Q: What are the starting sequences, and how does the antibody sit?

A: The target is an acyl carrier protein from Pseudonocardia, possibly just one domain of it.

Target: MTEPETSALVTIIGKSMGYVLALPPLAPTDDFFGAGGDSGRAMQILSELVVRYGPDDSALAERLHEELVLAMFDDGTPEALAVVIGRY

Starting antibody Fv: VH: QVQLVQSGAEMKKPGSSVKVSCKASGGTFRVIIYDWVRQAPGQGLEWMGGIFGRTGVTKYAEKFQGRLTITADRATNTAYMELSSLRFEDTAIYYCARIELKSPRLQLSEYWGQGTLVTVSS VL: DIVMTQSPLSLPVTPGEPASISCRSNQSLPDYNGIIFLNWYLQRPGQSPQVLIYFASKRAPGVPDRFSGSGSGTDFTLKISRVEAEDVGVYYCMQAFHFPPTFGPGTKVDIK

Structure prediction before any mutation:
Amino acid sequence: MTEPETSALVTIIGKSMGYVLALPPLAPTDDFFGAGGDSGRAMQILSELVVRYGPDDSALAERLHEELVLAMFDDGTPEALAVVIGRY
Amino acid sequence: QVQLVQSGAEMKKPGSSVKVSCKASGGTFRVIIYDWVRQAPGQGLEWMGGIFGRTGVTKYAEKFQGRLTITADRATNTAYMELSSLRFEDTAIYYCARIELKSPRLQLSEYWGQGTLVTVSS
Amino acid sequence: DIVMTQSPLSLPVTPGEPASISCRSNQSLPDYNGIIFLNWYLQRPGQSPQVLIYFASKRAPGVPDRFSGSGSGTDFTLKISRVEAEDVGVYYCMQAFHFPPTFGPGTKVDIK
């Protein structure tokens, strides 16, 4: 994934996170759980990201989902999630 | 294998504070979560709060918001809880739990400390 | 807060016989690609709780295969295929999908 595509994805994820929390878009380094998120809304966001931006191959999409779950609980920021998606 | 060793039992008066430590012996994992759970005498388990993530995100059950503080020191592999404005109903065993997640398949390991009895009495 | 209930609250058993414990949440706990935030714990007398089952159906490391978990939505079950004396204690379910995490009231399993 190119740097402009990654930057656009960071913005999209921040908007999605803000939307589910009834907040303005989250900044690239705002942690979803720190902003008031919970596991349910986190899983909803991650599922949608895999469908929209994930690879067509089902095995790779499953690995992406697992990596996104780990990233969410370790560093649940728009920037961190965009980096994980960009590897796929 | 991870072991969690908690600080010793405490006798406290109403209105005071208690700080409980939880030292983990173990290697580095990608995702580490520390939860604090208490159990009043003869009662079930009650989740109090937790700390997780690289930057130490904390979350607290509403009933403890304002008087519970959870911290972690990654250098010493130790988590802490501090509960202020103690009441008689805070008499309980306080447990720490450490949750580790890793790829592939989101394997979960969970370890519990031995518990710390906090008795609040006059 | 999500209310978790368990049935029965007290379960006398004979060693070698099966046992079954029910857990119910008052809101759905959805399945996201095999991830259901529903765990089962055992607290043996005088001991700390230990996780038996995570994600509703996955055995934790070192847990014997006589323990199994199943269920979806609002209804979950822990089964012990053949109860052993070491299985005595209180069994708790716990949901971590809806904040805050909440435990069921516990099921006390005793040898009769």

All structures and outcomes here are model predictions, plausible but untested by experiment. Numbering runs sequentially along each chain.

Heavy-chain loops cover the target's F33, L70 and F73 and reach its acidic E66, E67 and D74. Light-chain loops lie over the target's helical stretch from S39 to S47.

Q: What comes of heavy-chain G53->Y, K102->R and L106->Y with light-chain F37->R?

A: Predicted affinity decreases sharply. No reliable pose emerges. Heavy-chain L106 and light-chain F37 normally cover largely hydrophobic target surface, which may suit a hydroxyl or charge poorly, but no single change can be blamed.

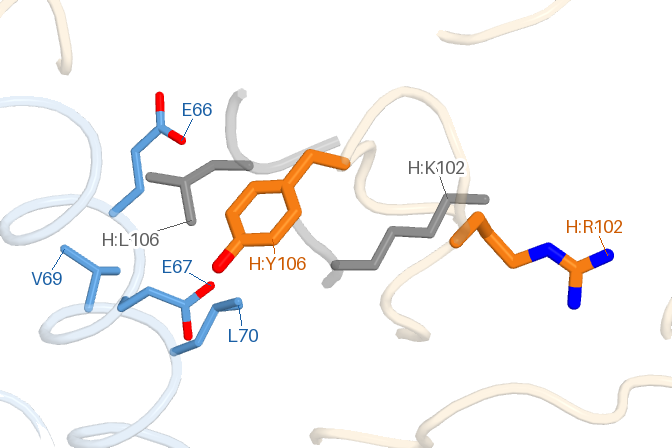
Heavy-chain L106->Y and K102->R overlaid on the earlier pose near target E66, E67, V69 and L70, with old side chains gray, new ones orange and target residues blue. Here and below, any dashes link polar atoms that lie close in one sampled model; the text goes by what most predictions agree on, which may be fewer bonds.

Q: And light-chain N33->F with P101->N?

A: Predicted binding is stronger, and this becomes the parent sequence. Where asparagine only grazes the target, the CDR-L1 phenylalanine rests against its S47, V50 and H65, plausibly burying more surface. Position 101 makes no lasting contact, though light-chain F99 gains target F33 and D38, so the credit is uncertain.

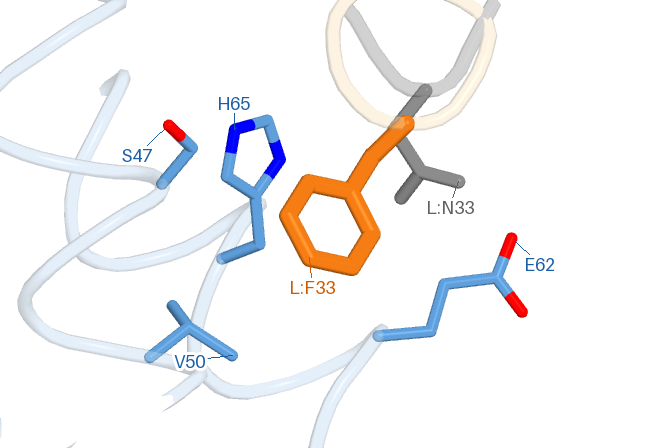
Light-chain N33->F with target S47, V50, E62 and H65.

Q: How about heavy-chain F52->P and G53->F with light-chain F33->Y and F97->H?

A: This step is predicted to impair binding severely. Proline gives up most of CDR-H2's grip on target F33 and F73, and position 53 loses a backbone hydrogen bond to F73. The tyrosine misses target V50, while the histidine preserves the contacts with target G40.

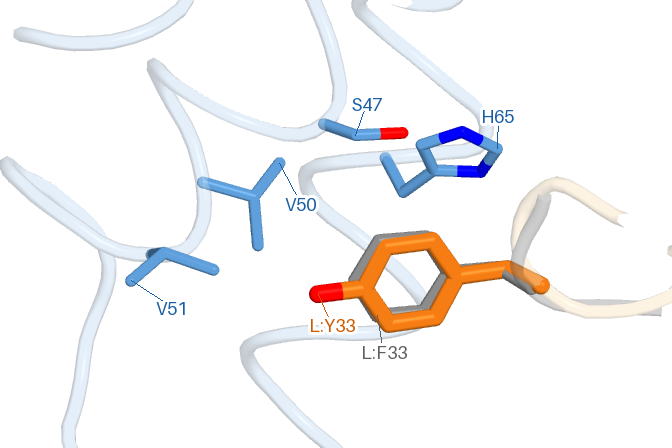
Light-chain F33->Y with target S47, V50, V51 and H65.

Q: What about heavy-chain F52->M and P104->R with light-chain F97->D and H98->F?

A: Predicted affinity is lower. Methionine holds target F33 but not F73, and aspartate bonds to the target's backbone without covering G40. The new phenylalanine meets target D38, while arginine, like proline, only skims target E66. Lost packing may outweigh the gains.

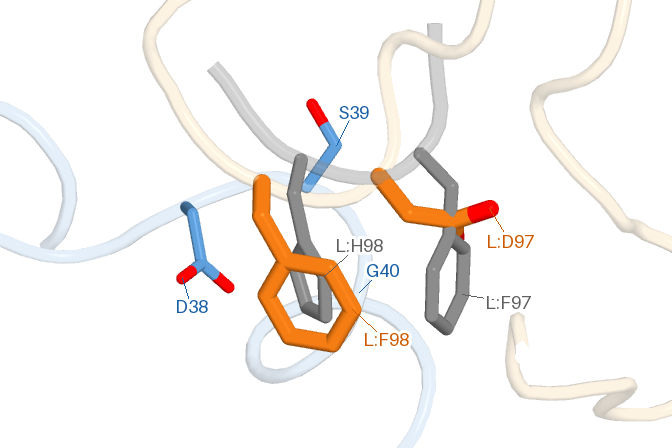
Light-chain F97->D and H98->F with target D38, S39 and G40.

Q: Suppose heavy-chain F52->G, K59->M and L106->Y join light-chain F97->G?

A: Predicted binding is far weaker. The complex has no dependable pose. Two contacting rings vanish, methionine cannot make lysine's hydrogen bonds to the backbone of target F33 and G37, and the leucine over target V69 and L70 is replaced. Any of these could matter.

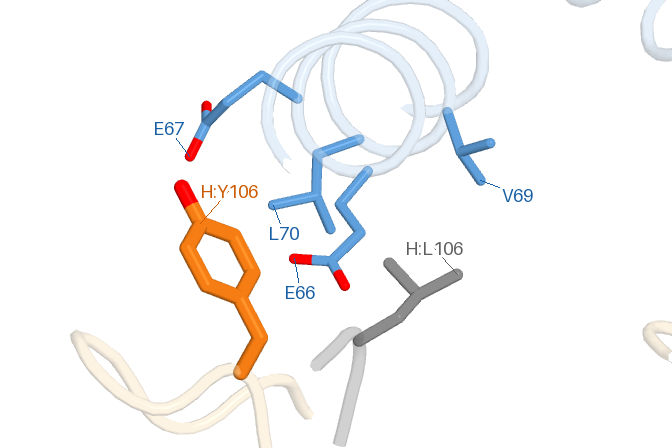
Heavy-chain L106->Y overlaid on the earlier pose near target E66, E67, V69 and L70.

Q: What do light-chain F33->L and F99->L do?

A: They are predicted to diminish binding. Leucine 33 still reaches target S47, V50 and H65, but leucine 99, in CDR-L3, loses the packing against target F33 and D38. That suggests a broad ring fits better at 99, although neither change appears alone.

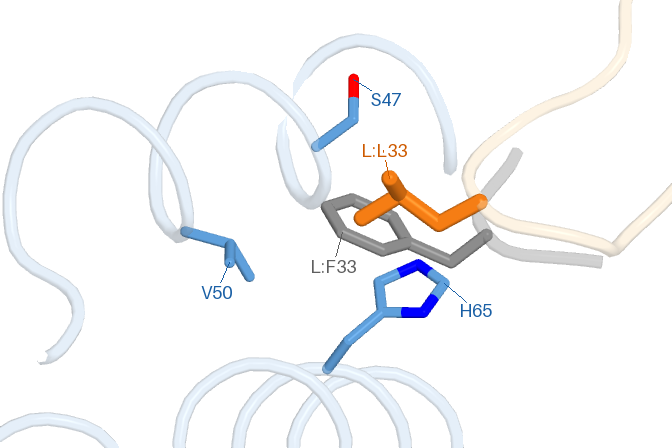
Light-chain F33->L with target S47, V50 and H65.

Q: And heavy-chain V31->I, F52->E, S103->D and P104->G?

A: Predicted affinity decreases greatly. Glutamate abandons target F33 and F73, and aspartate loses serine's hydrogen bond to target E67. Both add negative charge near an acidic surface, probably unfavorably. Isoleucine trades target L70 for D74, and glycine contributes little contact.

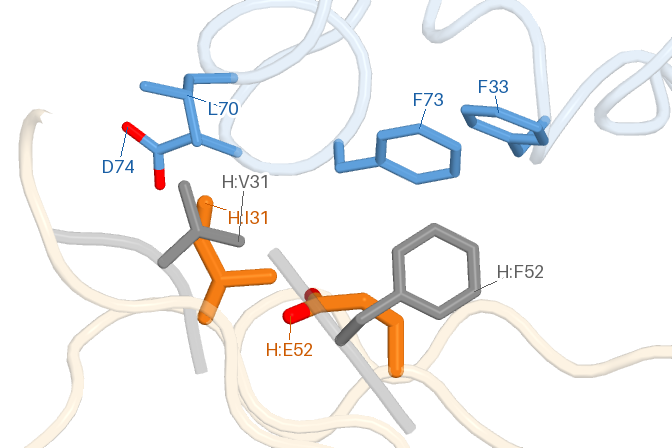
Heavy-chain V31->I and F52->E with target F33, L70, F73 and D74.

Q: What about light-chain F37->Q alone?

A: It is predicted to impair binding heavily. The model finds no trustworthy pose. In the parent sequence this CDR-L1 ring lies against target M43 and F73, a greasy patch that a polar side chain presumably covers poorly.

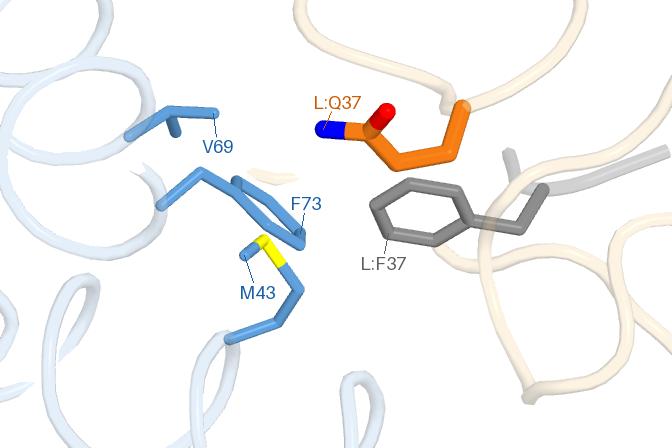
Light-chain F37->Q with target M43, V69 and F73.

Q: And heavy-chain F29->S?

A: Predicted affinity increases, making this the parent sequence. Neither residue at this CDR-H1 position touches the target steadily. Light-chain I35 picks up target H65, but the contacts offer no direct explanation.

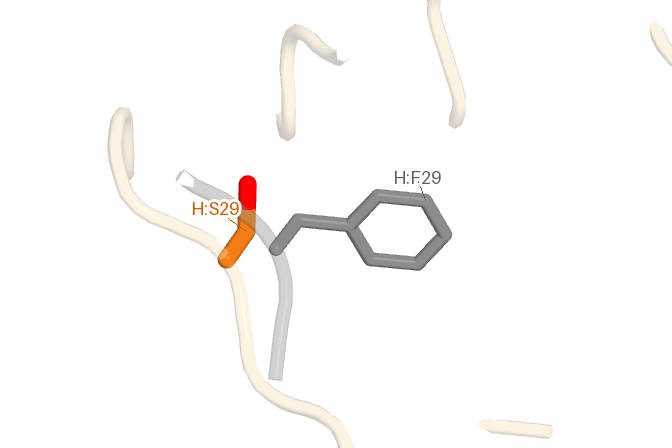
Heavy-chain F29->S, with no target residue close enough to draw.

Q: How does light-chain A96->T fare?

A: Predicted binding is essentially unchanged, so the parent sequence stays. Both residues merely brush target S39 from CDR-L3, apparently leaving threonine little to gain.

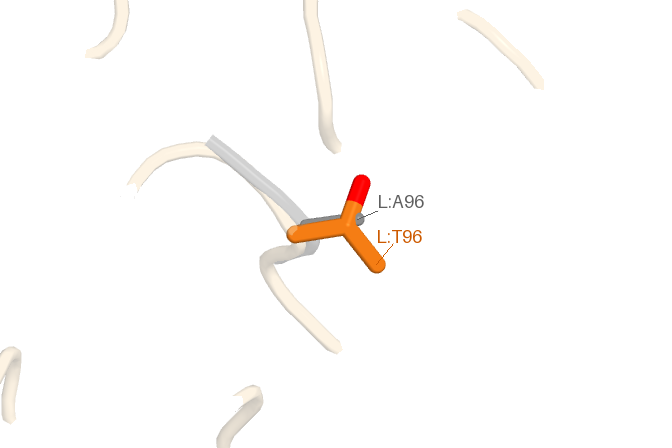
Light-chain A96->T, with no target residue close enough to draw.

Q: What follows from heavy-chain F52->L, G53->K and R54->K with light-chain F33->N?

A: Predicted affinity is much lower. Leucine misses target F73, and asparagine surrenders the packing on target S47, V50 and H65. Lysine 54 keeps the salt bridge to target D74, but both lysine positions lose backbone hydrogen bonds. The damage may be cumulative.

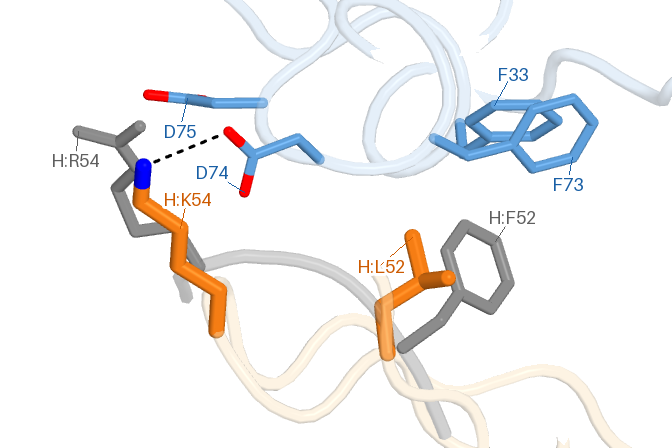
Heavy-chain R54->K and F52->L with target F33, F73, D74 and D75.

Q: And heavy-chain R30->N, I33->V and R105->K with light-chain Y32->L?

A: Together they are predicted to diminish binding greatly. Neutral asparagine loses arginine's salt bridges to target E67 and D74, and leucine keeps target M43 but not Q44 or S47. These look costlier than the others, since position 33 has little contact to lose and lysine retains the backbone bond to target E66.

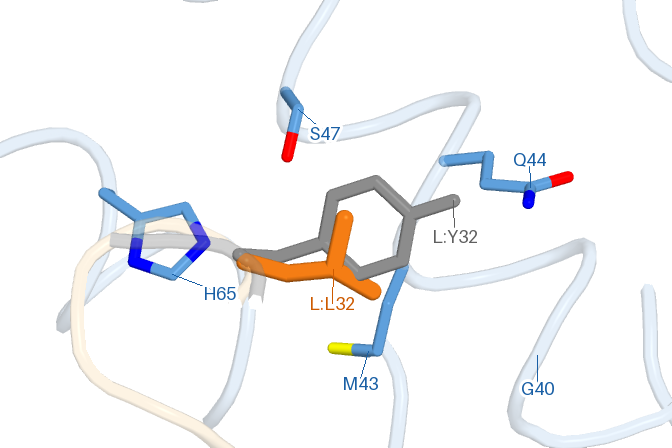
Light-chain Y32->L with target G40, M43, Q44, S47 and H65.

Q: What does heavy-chain F52->V do by itself?

A: Predicted binding is much weaker. Valine no longer packs against target F33 or F73, and neighboring heavy-chain G53 and R54 lose their backbone bonds to the target. Hydrophobicity alone seems insufficient here; the ring's size and shape probably matter.

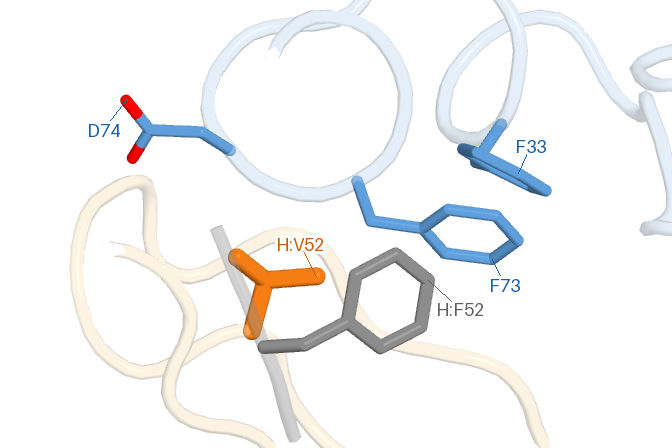
Heavy-chain F52->V with target F33, F73 and D74.

Q: And heavy-chain R54->Y?

A: Predicted affinity decreases. Tyrosine keeps the backbone hydrogen bond to target D74 but loses the salt bridge and packing, suggesting that this CDR-H2 position benefits from a long, positive side chain.

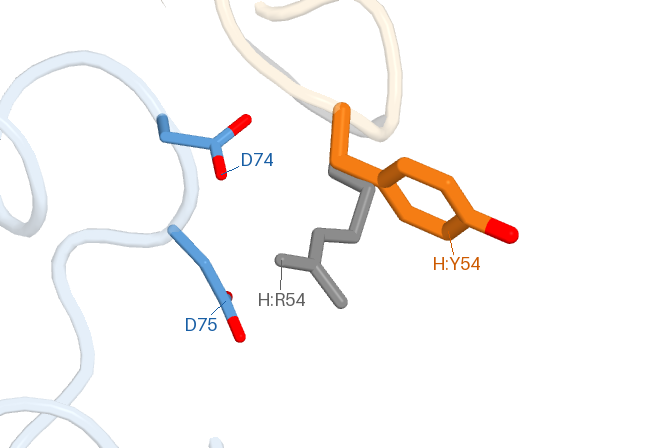
Heavy-chain R54->Y with target D74 and D75.

Q: How about heavy-chain R54->G and L101->S with light-chain Y32->W and F97->L?

A: This step is predicted to impair binding. Glycine forfeits the salt bridge to target D74, and tryptophan exchanges target Q44 and S47 for G40. Leucine still covers G40, while serine remains marginal to target L70. Heavy-chain R30 also loses target E67, so several causes are possible.

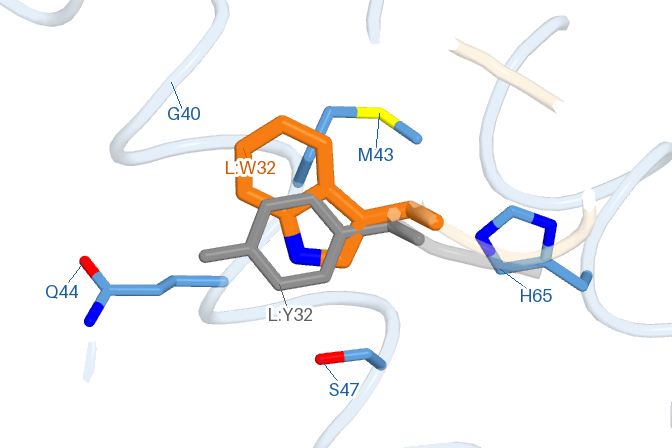
Light-chain Y32->W with target G40, M43, Q44, S47 and H65.

Q: What about heavy-chain L101->N alone?

A: Predicted binding is weaker. This CDR-H3 asparagine sits more closely against target L70 than leucine does, but heavy-chain R30 and V31 lose that residue, and R30's bridge to target E67 breaks. Heavy-chain R105 also nears the like-charged target R63. One closer contact seemingly costs better ones.

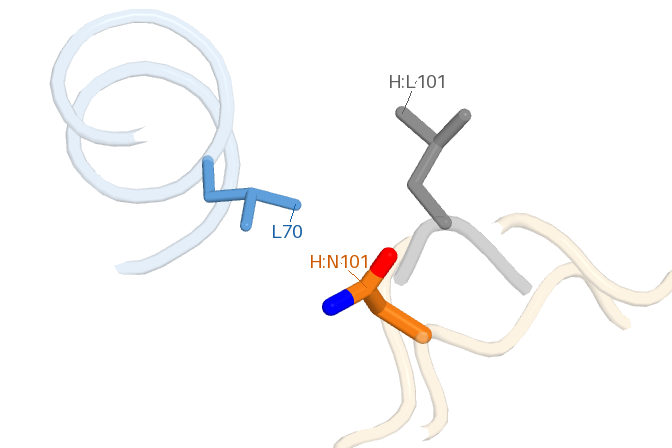
Heavy-chain L101->N with target L70.

Q: And heavy-chain G53->R with light-chain P30->R, D31->E and H98->K?

A: The combination is predicted to boost binding and becomes the parent sequence. The arginines and glutamate make no steady target contact, and lysine loses histidine's hydrogen bond to target D38. Heavy-chain R30, V31 and T55 gain packing on target D74 or D75, while heavy-chain F52 loses target F73 and positions 53 and 54 lose backbone bonds. Extra positive charge may complement the acidic target, but the contacts do not settle the cause.

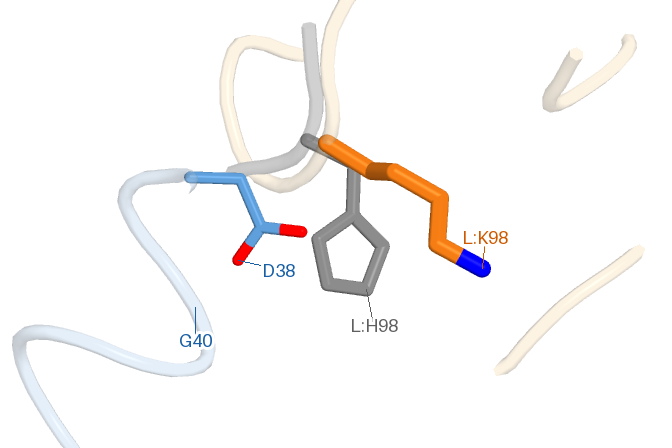
Light-chain H98->K with target D38 and G40.

Q: Which design is best overall?

A: That one, with far higher predicted affinity than the start and a confidently modelled interface. It carries heavy-chain F29->S and G53->R, plus light-chain P30->R, D31->E, N33->F, H98->K and P101->N.

Final antibody Fv: VH: QVQLVQSGAEMKKPGSSVKVSCKASGGTSRVIIYDWVRQAPGQGLEWMGGIFRRTGVTKYAEKFQGRLTITADRATNTAYMELSSLRFEDTAIYYCARIELKSPRLQLSEYWGQGTLVTVSS VL: DIVMTQSPLSLPVTPGEPASISCRSNQSLREYFGIIFLNWYLQRPGQSPQVLIYFASKRAPGVPDRFSGSGSGTDFTLKISRVEAEDVGVYYCMQAFKFPNTFGPGTKVDIK

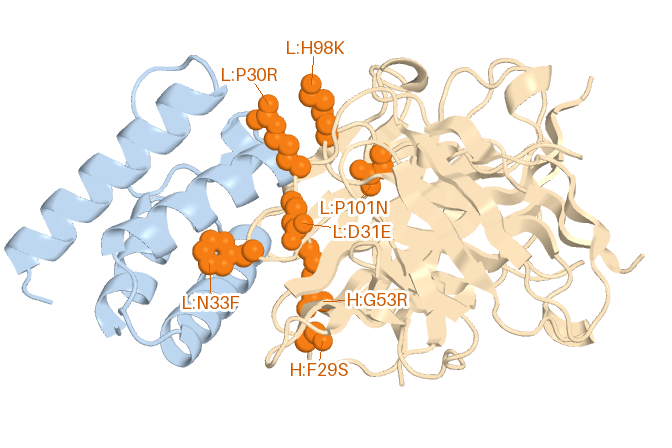
The whole final complex, with the target pale blue, the antibody pale orange and side chains that differ from the start as orange spheres.

Q: What does this target want from a binder?

A: The predictions favor aromatic cover for its hydrophobic patches. The clearest cases are heavy-chain F52 on target F33 and light-chain F37 on target M43 and F73. Combined changes give more tentative support to light-chain Y32 and F33 along the target helix from M43 to V50, light-chain F99 on target F33, and heavy-chain L106 on target V69 and L70.

They also favor positive side chains at the acidic rim, with heavy-chain R54 facing target D74 and, less certainly, heavy-chain R30 bridging target E67 and D74. Heavy-chain K59 and light-chain F97 hold the target's backbone, though no change isolates their value.

The predictions argue against shrinking the central rings or making them polar, removing those arginines' charges, putting polar residues at heavy-chain 101, and probably adding acids opposite the target's own.